A protein surface with no charged side chains offers no salt bridges, so a binder must hold it through shape, burial of nonpolar atoms and hydrogen bonds that compete with water. The site considered here, formed by loops and part of a helix on a Lactobacillus acylphosphatase, poses this problem to a 117-residue nanobody.

Target sequence: METWKLVVSGLVQGVGFRWSVLNYAQSLGINGTVKNNADSTVTIILQADKQTVNSFIQNLPKHISPFAKIENIQAEELPGVEKMHDFHVLY

Starting nanobody: EVQLVESGGGLVQPGRSLTLSCAASGSSISNAAMGWYRQAPGKQRELVAAILRSRTNYADSVKGRFTISRDNAKNSIYLQMNSLRPEDTALYYCARLPGENVPKYYWGQGTQVTVSS

Computed backbone of the complex, before any changes:
Amino acid sequence: METWKLVVSGLVQGVGFRWSVLNYAQSLGINGTVKNNADSTVTIILQADKQTVNSFIQNLPKHISPFAKIENIQAEELPGVEKMHDFHVLY
Amino acid sequence: EVQLVESGGGLVQPGRSLTLSCAASGSSISNAAMGWYRQAPGKQRELVAAILRSRTNYADSVKGRFTISRDNAKNSIYLQMNSLRPEDTALYYCARLPGENVPKYYWGQGTQVTVSS
């Protein structure tokens, strides 16, 4: 089970984006977290294989708040992360 | 908690117009993202139109025909549906969309719109 970090930039804070991501990840049964960052980006942690993560990224714009706008997503694999058991928002 | 009650659905002929209303109670919607969704039999619920302050968003299939509006004094939103087509037939739901201070969707019970000769 891989762990992937996505850093999303754009109009993604204050528009319900984190809750849209929560709902979407839960609908797919993917564990992880989502957090607003101080620099106005959003970090999404997904515990899934790379193929699932790529599909998540490709489909994310269809499943987020209509008032959010994704400009860029940077993805990287994180080594040595303990298994998570749900998807939740971090503060 | 917000409660949402839709009204204004009915049977109309193709090419006619209909106005849906959604009255909110329990909290103000003036700073909330609000929307209209619809679900036809056997299909997934889909966004029709949404409004947040002065910003609007429309599904491609309704753009130019439908208009969402908000009246903060009445704590209500509306959907003006012009040039109705049979494919607009669905159960229409009012929704309050998640925001930073409102972490989940709130749904009305729905109002049926049927476009048929």

All structures and binding outcomes below come from computation, and none from experiment. Residues are numbered sequentially along each chain, not by an antibody scheme. Each mutant is built on, and compared with, the baseline, meaning the best design so far. The first baseline is the starting nanobody, which has no reliable modelled position on the target.

## Mutant 1: I51W/Y105H

These swaps enlarge binder I51, in the second binding loop (CDR2), and replace Y105, in the third (CDR3), with a smaller ring. Neither original residue has dependable contacts. If I51W/Y105H is engineered into this binder, the target is predicted to find it a looser partner. The mutant's placement is also uncertain, so contacts cannot explain the loss.

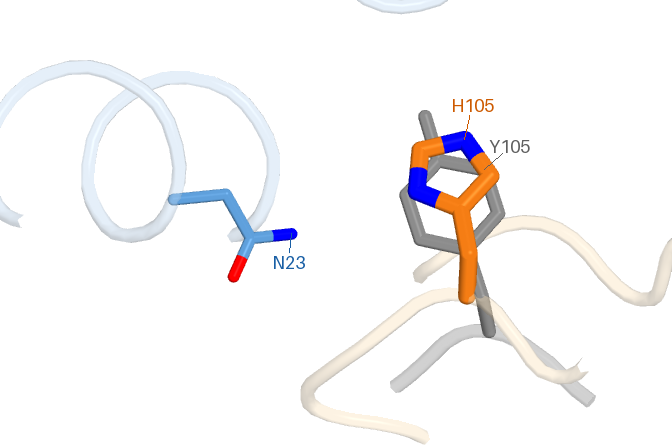
Binder swap Y105H is shown with target N23, with the old side chain in gray, the new one in orange and the target in blue. The close-ups each come from a single predicted structure, whose polar contacts are dashed; the text goes by what most predictions agree on, which may be fewer bonds.

## Mutant 2: A50W/P103W

Tryptophan replaces both A50 in CDR2 and P103 in CDR3, neither of which has an established target partner. The computed call for A50W/P103W is that binding is down. Two large aromatic side chains fail to settle the nanobody on the target, and both are dropped.

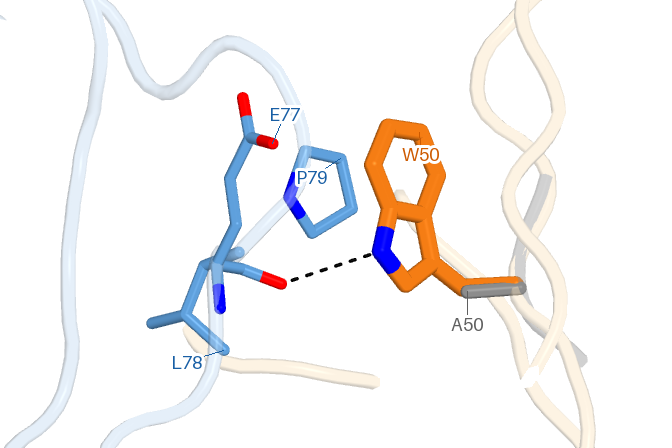
Binder swap A50W is shown with target E77, L78 and P79, with the old binder laid onto the new pose.

## Mutant 3: G99S/Y105L

In CDR3, flexible G99 gains a small polar side chain and Y105 becomes aliphatic. Their starting contacts are unknown. Checked in silico, G99S/Y105L looks like a wash. No trustworthy arrangement of the complex emerges, and the baseline stays.

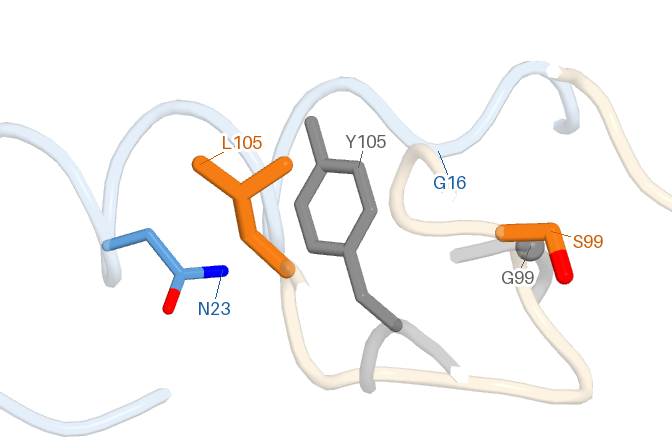
Binder swaps G99S/Y105L are shown with target G16 and N23.

## Mutant 4: N57R/P98E

This pair puts a positive charge at N57 in CDR2 and a negative one at P98 in CDR3, both without assignable contacts. Modelled in complex with the target, the N57R/P98E mutant is seemingly no different as a binder. Its docking remains unresolved, and neither charge is kept.

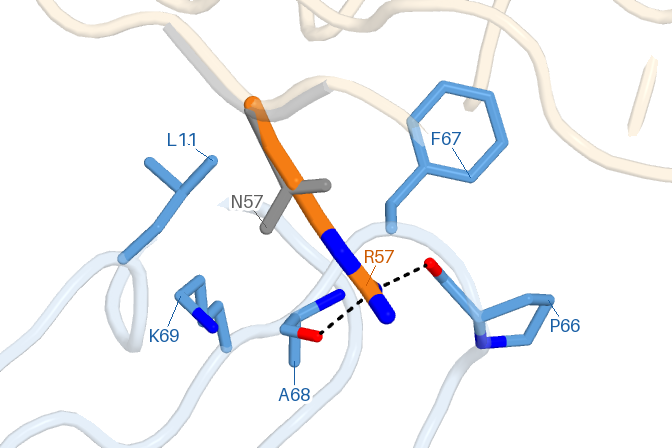
Binder swap N57R is shown with target L11, P66, F67, A68 and K69, with the old binder laid onto the new pose.

## Mutant 5: L52I/R55I

CDR2 residues L52 and R55, whose partners are undefined in the baseline, both become isoleucine. The L52I/R55I mutant shows poorer predicted binding and is set aside. One swap moves a side-chain branch and the other removes a charge, but their effects cannot be separated, and the pose is still doubtful.

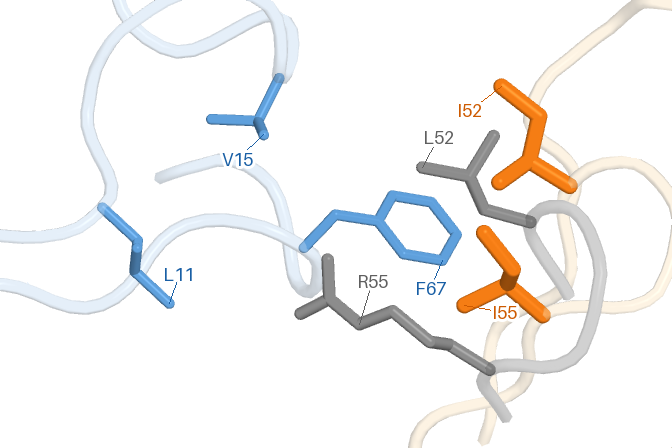
Binder swaps L52I/R55I are shown with target L11, V15 and F67.

## Mutant 6: P103F

Phenylalanine replaces binder P103, which has no reliable contacts. If P103F is built into the nanobody, the target is expected to find it an essentially unchanged partner. Trading proline's backbone constraint for an aromatic ring yields no defined interface, and the swap is not retained.

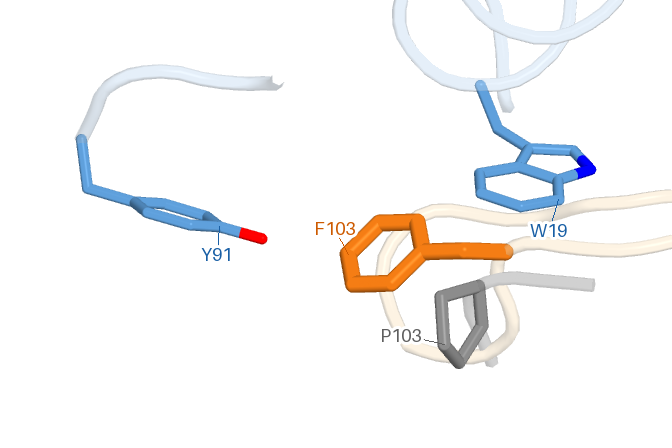
Binder swap P103F is shown with target W19 and Y91.

## Mutant 7: L52V

Binder L52, with no assigned partner, is shortened to valine. The prediction for L52V is that binding is down. The complex stays ill defined, but this single swap suggests that leucine's reach or branching pattern matters. Leucine remains.

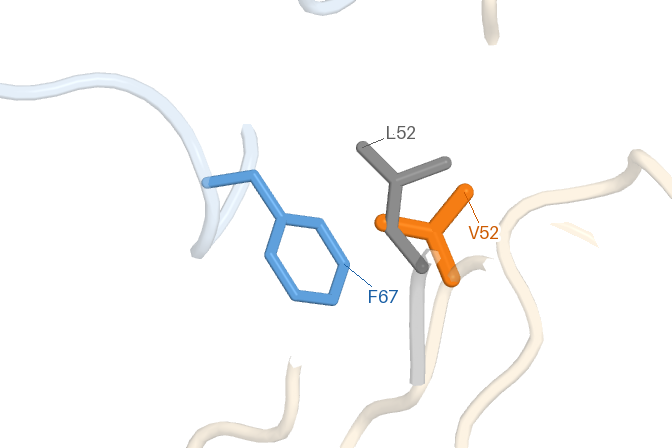
Binder swap L52V is shown with target F67.

## Mutant 8: P98A/Y105D

In CDR3, P98 becomes alanine and Y105 becomes the short, acidic aspartate. What the originals touch is uncertain. Tested computationally, P98A/Y105D appears to make little difference. The mutant has no credible placement either, and the starting design remains the baseline.

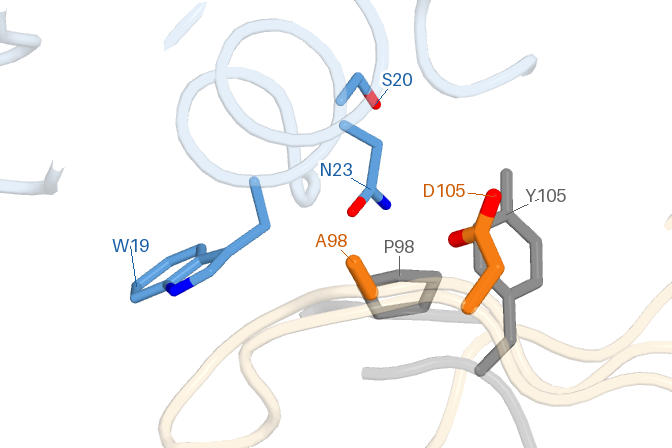
Binder swaps P98A/Y105D are shown with target W19, S20 and N23.

## Mutant 9: N57F/L97W

Aromatic side chains replace N57 in CDR2 and L97 in CDR3, neither of which has dependable contacts. Modelled with the target, the N57F/L97W mutant is seemingly a far stronger binder.

The nanobody now takes a well-defined position, with its F57 against target P66 and F67, and its W97 against target S65 and P66. Aromatic faces pair well with proline and phenylalanine rings, so the two binder loops probably anchor the complex by enclosing this largely nonpolar patch. This comparison cannot divide the credit, and both swaps enter the baseline.

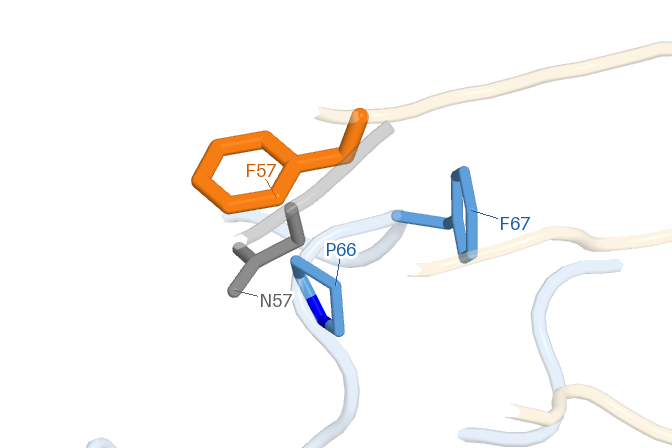
Binder swap N57F is shown with target P66 and F67.

## Mutant 10: Y105Q

Binder Y105, which only grazes target N23, becomes glutamine. The Y105Q mutant shows better computed binding and becomes the baseline. Q105 makes similarly marginal contact with N23, so the contacts do not explain the gain. A flexible amide may simply be easier to accommodate at this edge.

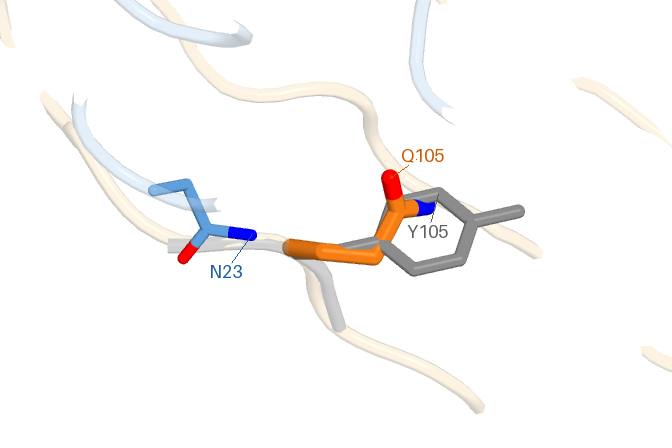
Binder swap Y105Q is shown with target N23.

## Mutant 11: I51V/G99S

Binder I51, which brushes target F67, shrinks to valine, while G99, just within reach of target W19, becomes serine. With I51V/G99S engineered in, the target is predicted to find the nanobody a tighter partner.

Both new residues keep those faint contacts, but binder E100 gains a hydrogen bond to target Y91. Serine may restrict CDR3 in a way that positions its neighbor, although V51 could also contribute. G99S was part of a neutral pair in mutant 3, so any benefit may need an already anchored loop. Both swaps are carried forward.

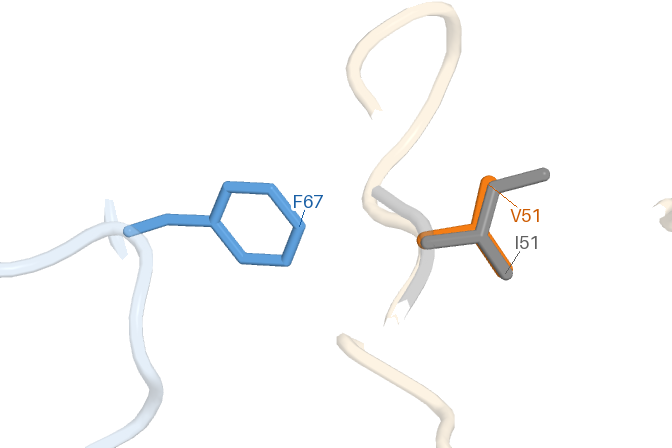
Binder swap I51V is shown with target F67.

## Mutant 12: S99G/K104Y

Binder S99 returns to glycine and K104 becomes tyrosine. In the baseline they lightly touch target W19 and N23, respectively. The computed call for S99G/K104Y is that binding is sharply down.

Those light contacts persist, but the hydrogen bond from binder E100 to target Y91 disappears. This fits the idea that S99 helps orient E100, though K104Y may carry its own cost. The baseline stands.

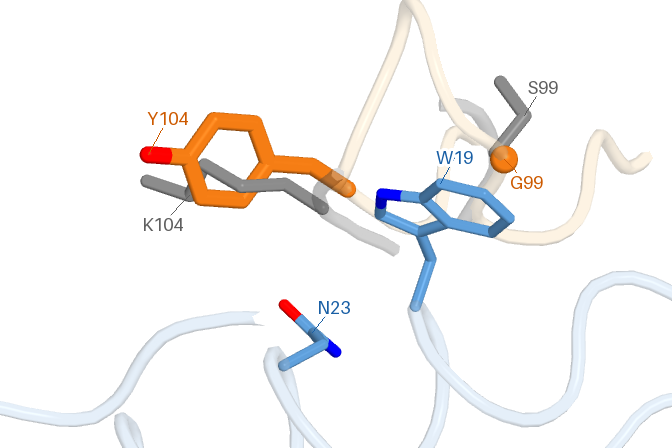
Binder swaps S99G/K104Y are shown with target W19 and N23.

## Mutant 13: W97L

Binder W97, which rests against target S65 and P66, reverts to leucine. Checked in silico, W97L looks like a major downgrade. The nanobody loses its defined position even though F57 and the later swaps remain. This isolates W97 as necessary in this baseline, probably because leucine cannot cover the target loop as the broad indole ring does.

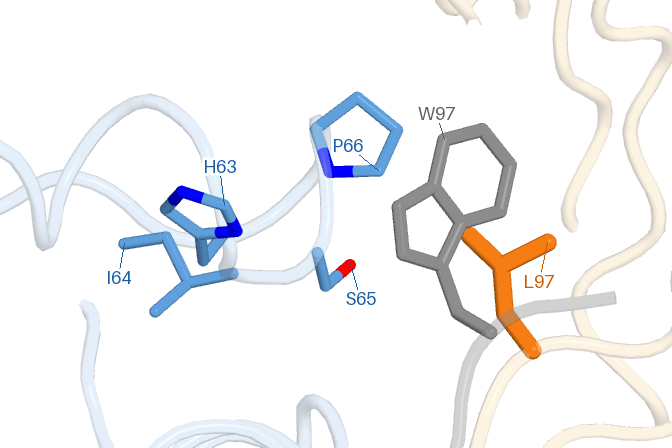
Binder swap W97L is shown with target H63, I64, S65 and P66.

## Mutant 14: W97S

Small, polar serine replaces the same binder tryptophan over target S65 and P66. In the modelled complex, the W97S mutant is seemingly a much weaker binder. It cannot be placed reliably, which suggests that a hydroxyl is no substitute for the lost packing surface. W97 is kept.

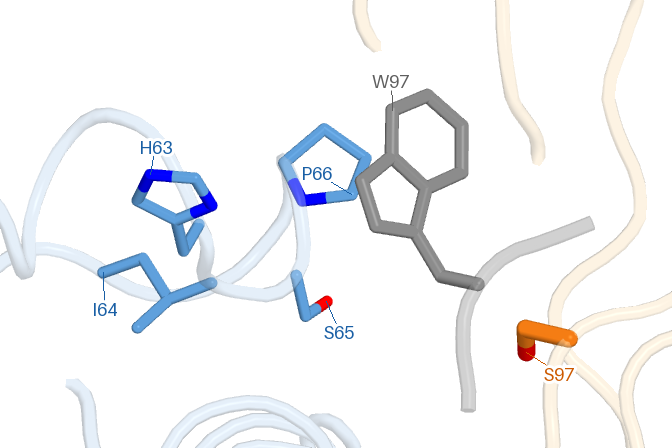
Binder swap W97S is shown with target H63, I64, S65 and P66.

## Mutant 15: S99F/E100D

Binder S99, which skims target W19, becomes phenylalanine. Binder E100, which lies against W19 and hydrogen-bonds to target Y91, becomes aspartate. The S99F/E100D mutant shows far poorer predicted binding.

D100 still meets W19 but loses the bond to Y91, while F99 hardly engages W19 despite its size. Aspartate keeps the charge but is one methylene shorter, so it may fail to reach. F99 might also distort the loop, and neither swap is adopted.

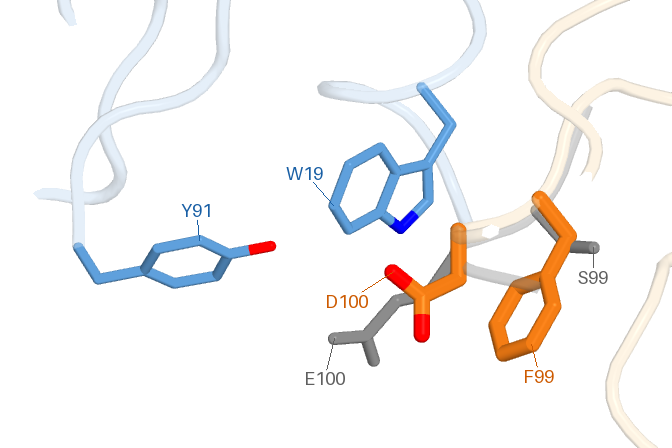
Binder swaps S99F/E100D are shown with target W19 and Y91.

## Mutant 16: V51I/L52I

Isoleucine replaces both binder V51, at the fringe of target F67, and L52, which nestles against target V15 and F67. If V51I/L52I is introduced, the target is expected to find the nanobody a far looser partner.

The pose becomes unreliable, and the baseline is unchanged. L52I is the likelier cause, since I51 allows a defined complex in mutants 9 and 10, whereas every mutant that replaces L52 fares worse. Isoleucine and valine both branch next to the backbone, which may fit poorly here.

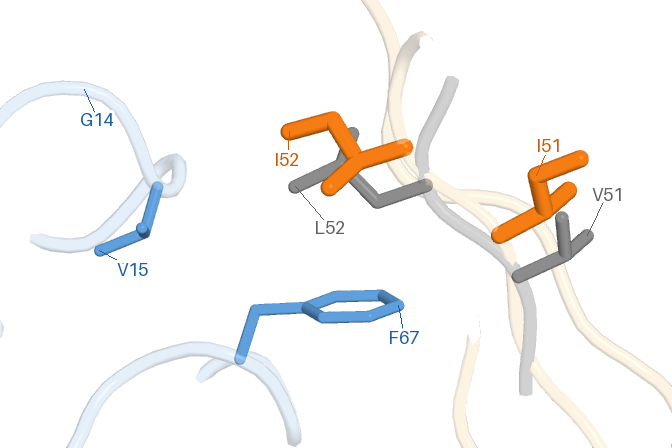
Binder swaps V51I/L52I are shown with target G14, V15 and F67.

## Mutant 17: W97Y/P98S

Binder W97, on target S65 and P66, becomes tyrosine, and P98, seated against target helix residues W19, S20 and N23, becomes serine. Evaluated computationally, W97Y/P98S looks like a severe downgrade.

No dependable pose survives, and the pair is discarded. Tyrosine may be too small to stand in for tryptophan, and serine may cost both helix packing and loop rigidity. P98 is never swapped alone, so its share remains uncertain.

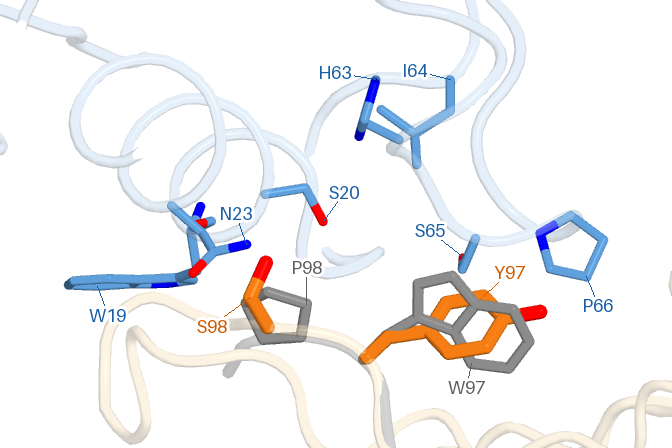
Binder swaps W97Y/P98S are shown with target W19, S20, N23 and H63 through P66, with the mutant laid onto the earlier design's pose.

## The resulting design

The best design overall is mutant 11, which carries I51V/N57F/L97W/G99S/Y105Q. It is predicted to bind far better than the starting nanobody, with a confidently modelled interface.

Final sequence: EVQLVESGGGLVQPGRSLTLSCAASGSSISNAAMGWYRQAPGKQRELVAAVLRSRTFYADSVKGRFTISRDNAKNSIYLQMNSLRPEDTALYYCARWPSENVPKQYWGQGTQVTVSS

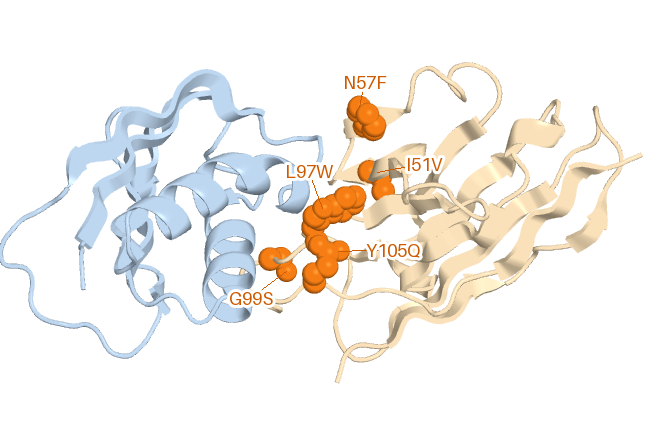
The whole final complex is shown with the target in pale blue, the binder in pale orange and the side chains that differ from the start as orange spheres.

## What the target wants from a binder

The predictions favor nonpolar coverage of the target loop from S65 to F67. Binder W97 has the clearest support, while aromatic F57 shares target P66 with it but is never tested alone. Binder A33, A50, R55 and framework L47 complete the packing around P66 and F67. Leucine is preferred at binder position 52, against target V15 and F67, and neighboring R53 hydrogen-bonds to the backbone of target G14.

At the target helix, the favored design places binder P98 against W19, S20 and N23, and uses a glutamate at position 100 that lies on W19 and reaches target Y91. Binder V51 and S99 accompany that hydrogen bond, and glutamine is preferred to tyrosine at peripheral position 105.

The predictions argue against shrinking binder W97 or putting valine or isoleucine at position 52. On the weaker evidence of paired swaps, they also disfavor shortening E100, replacing S99 with glycine or phenylalanine, and placing tryptophan at position 50 or 51.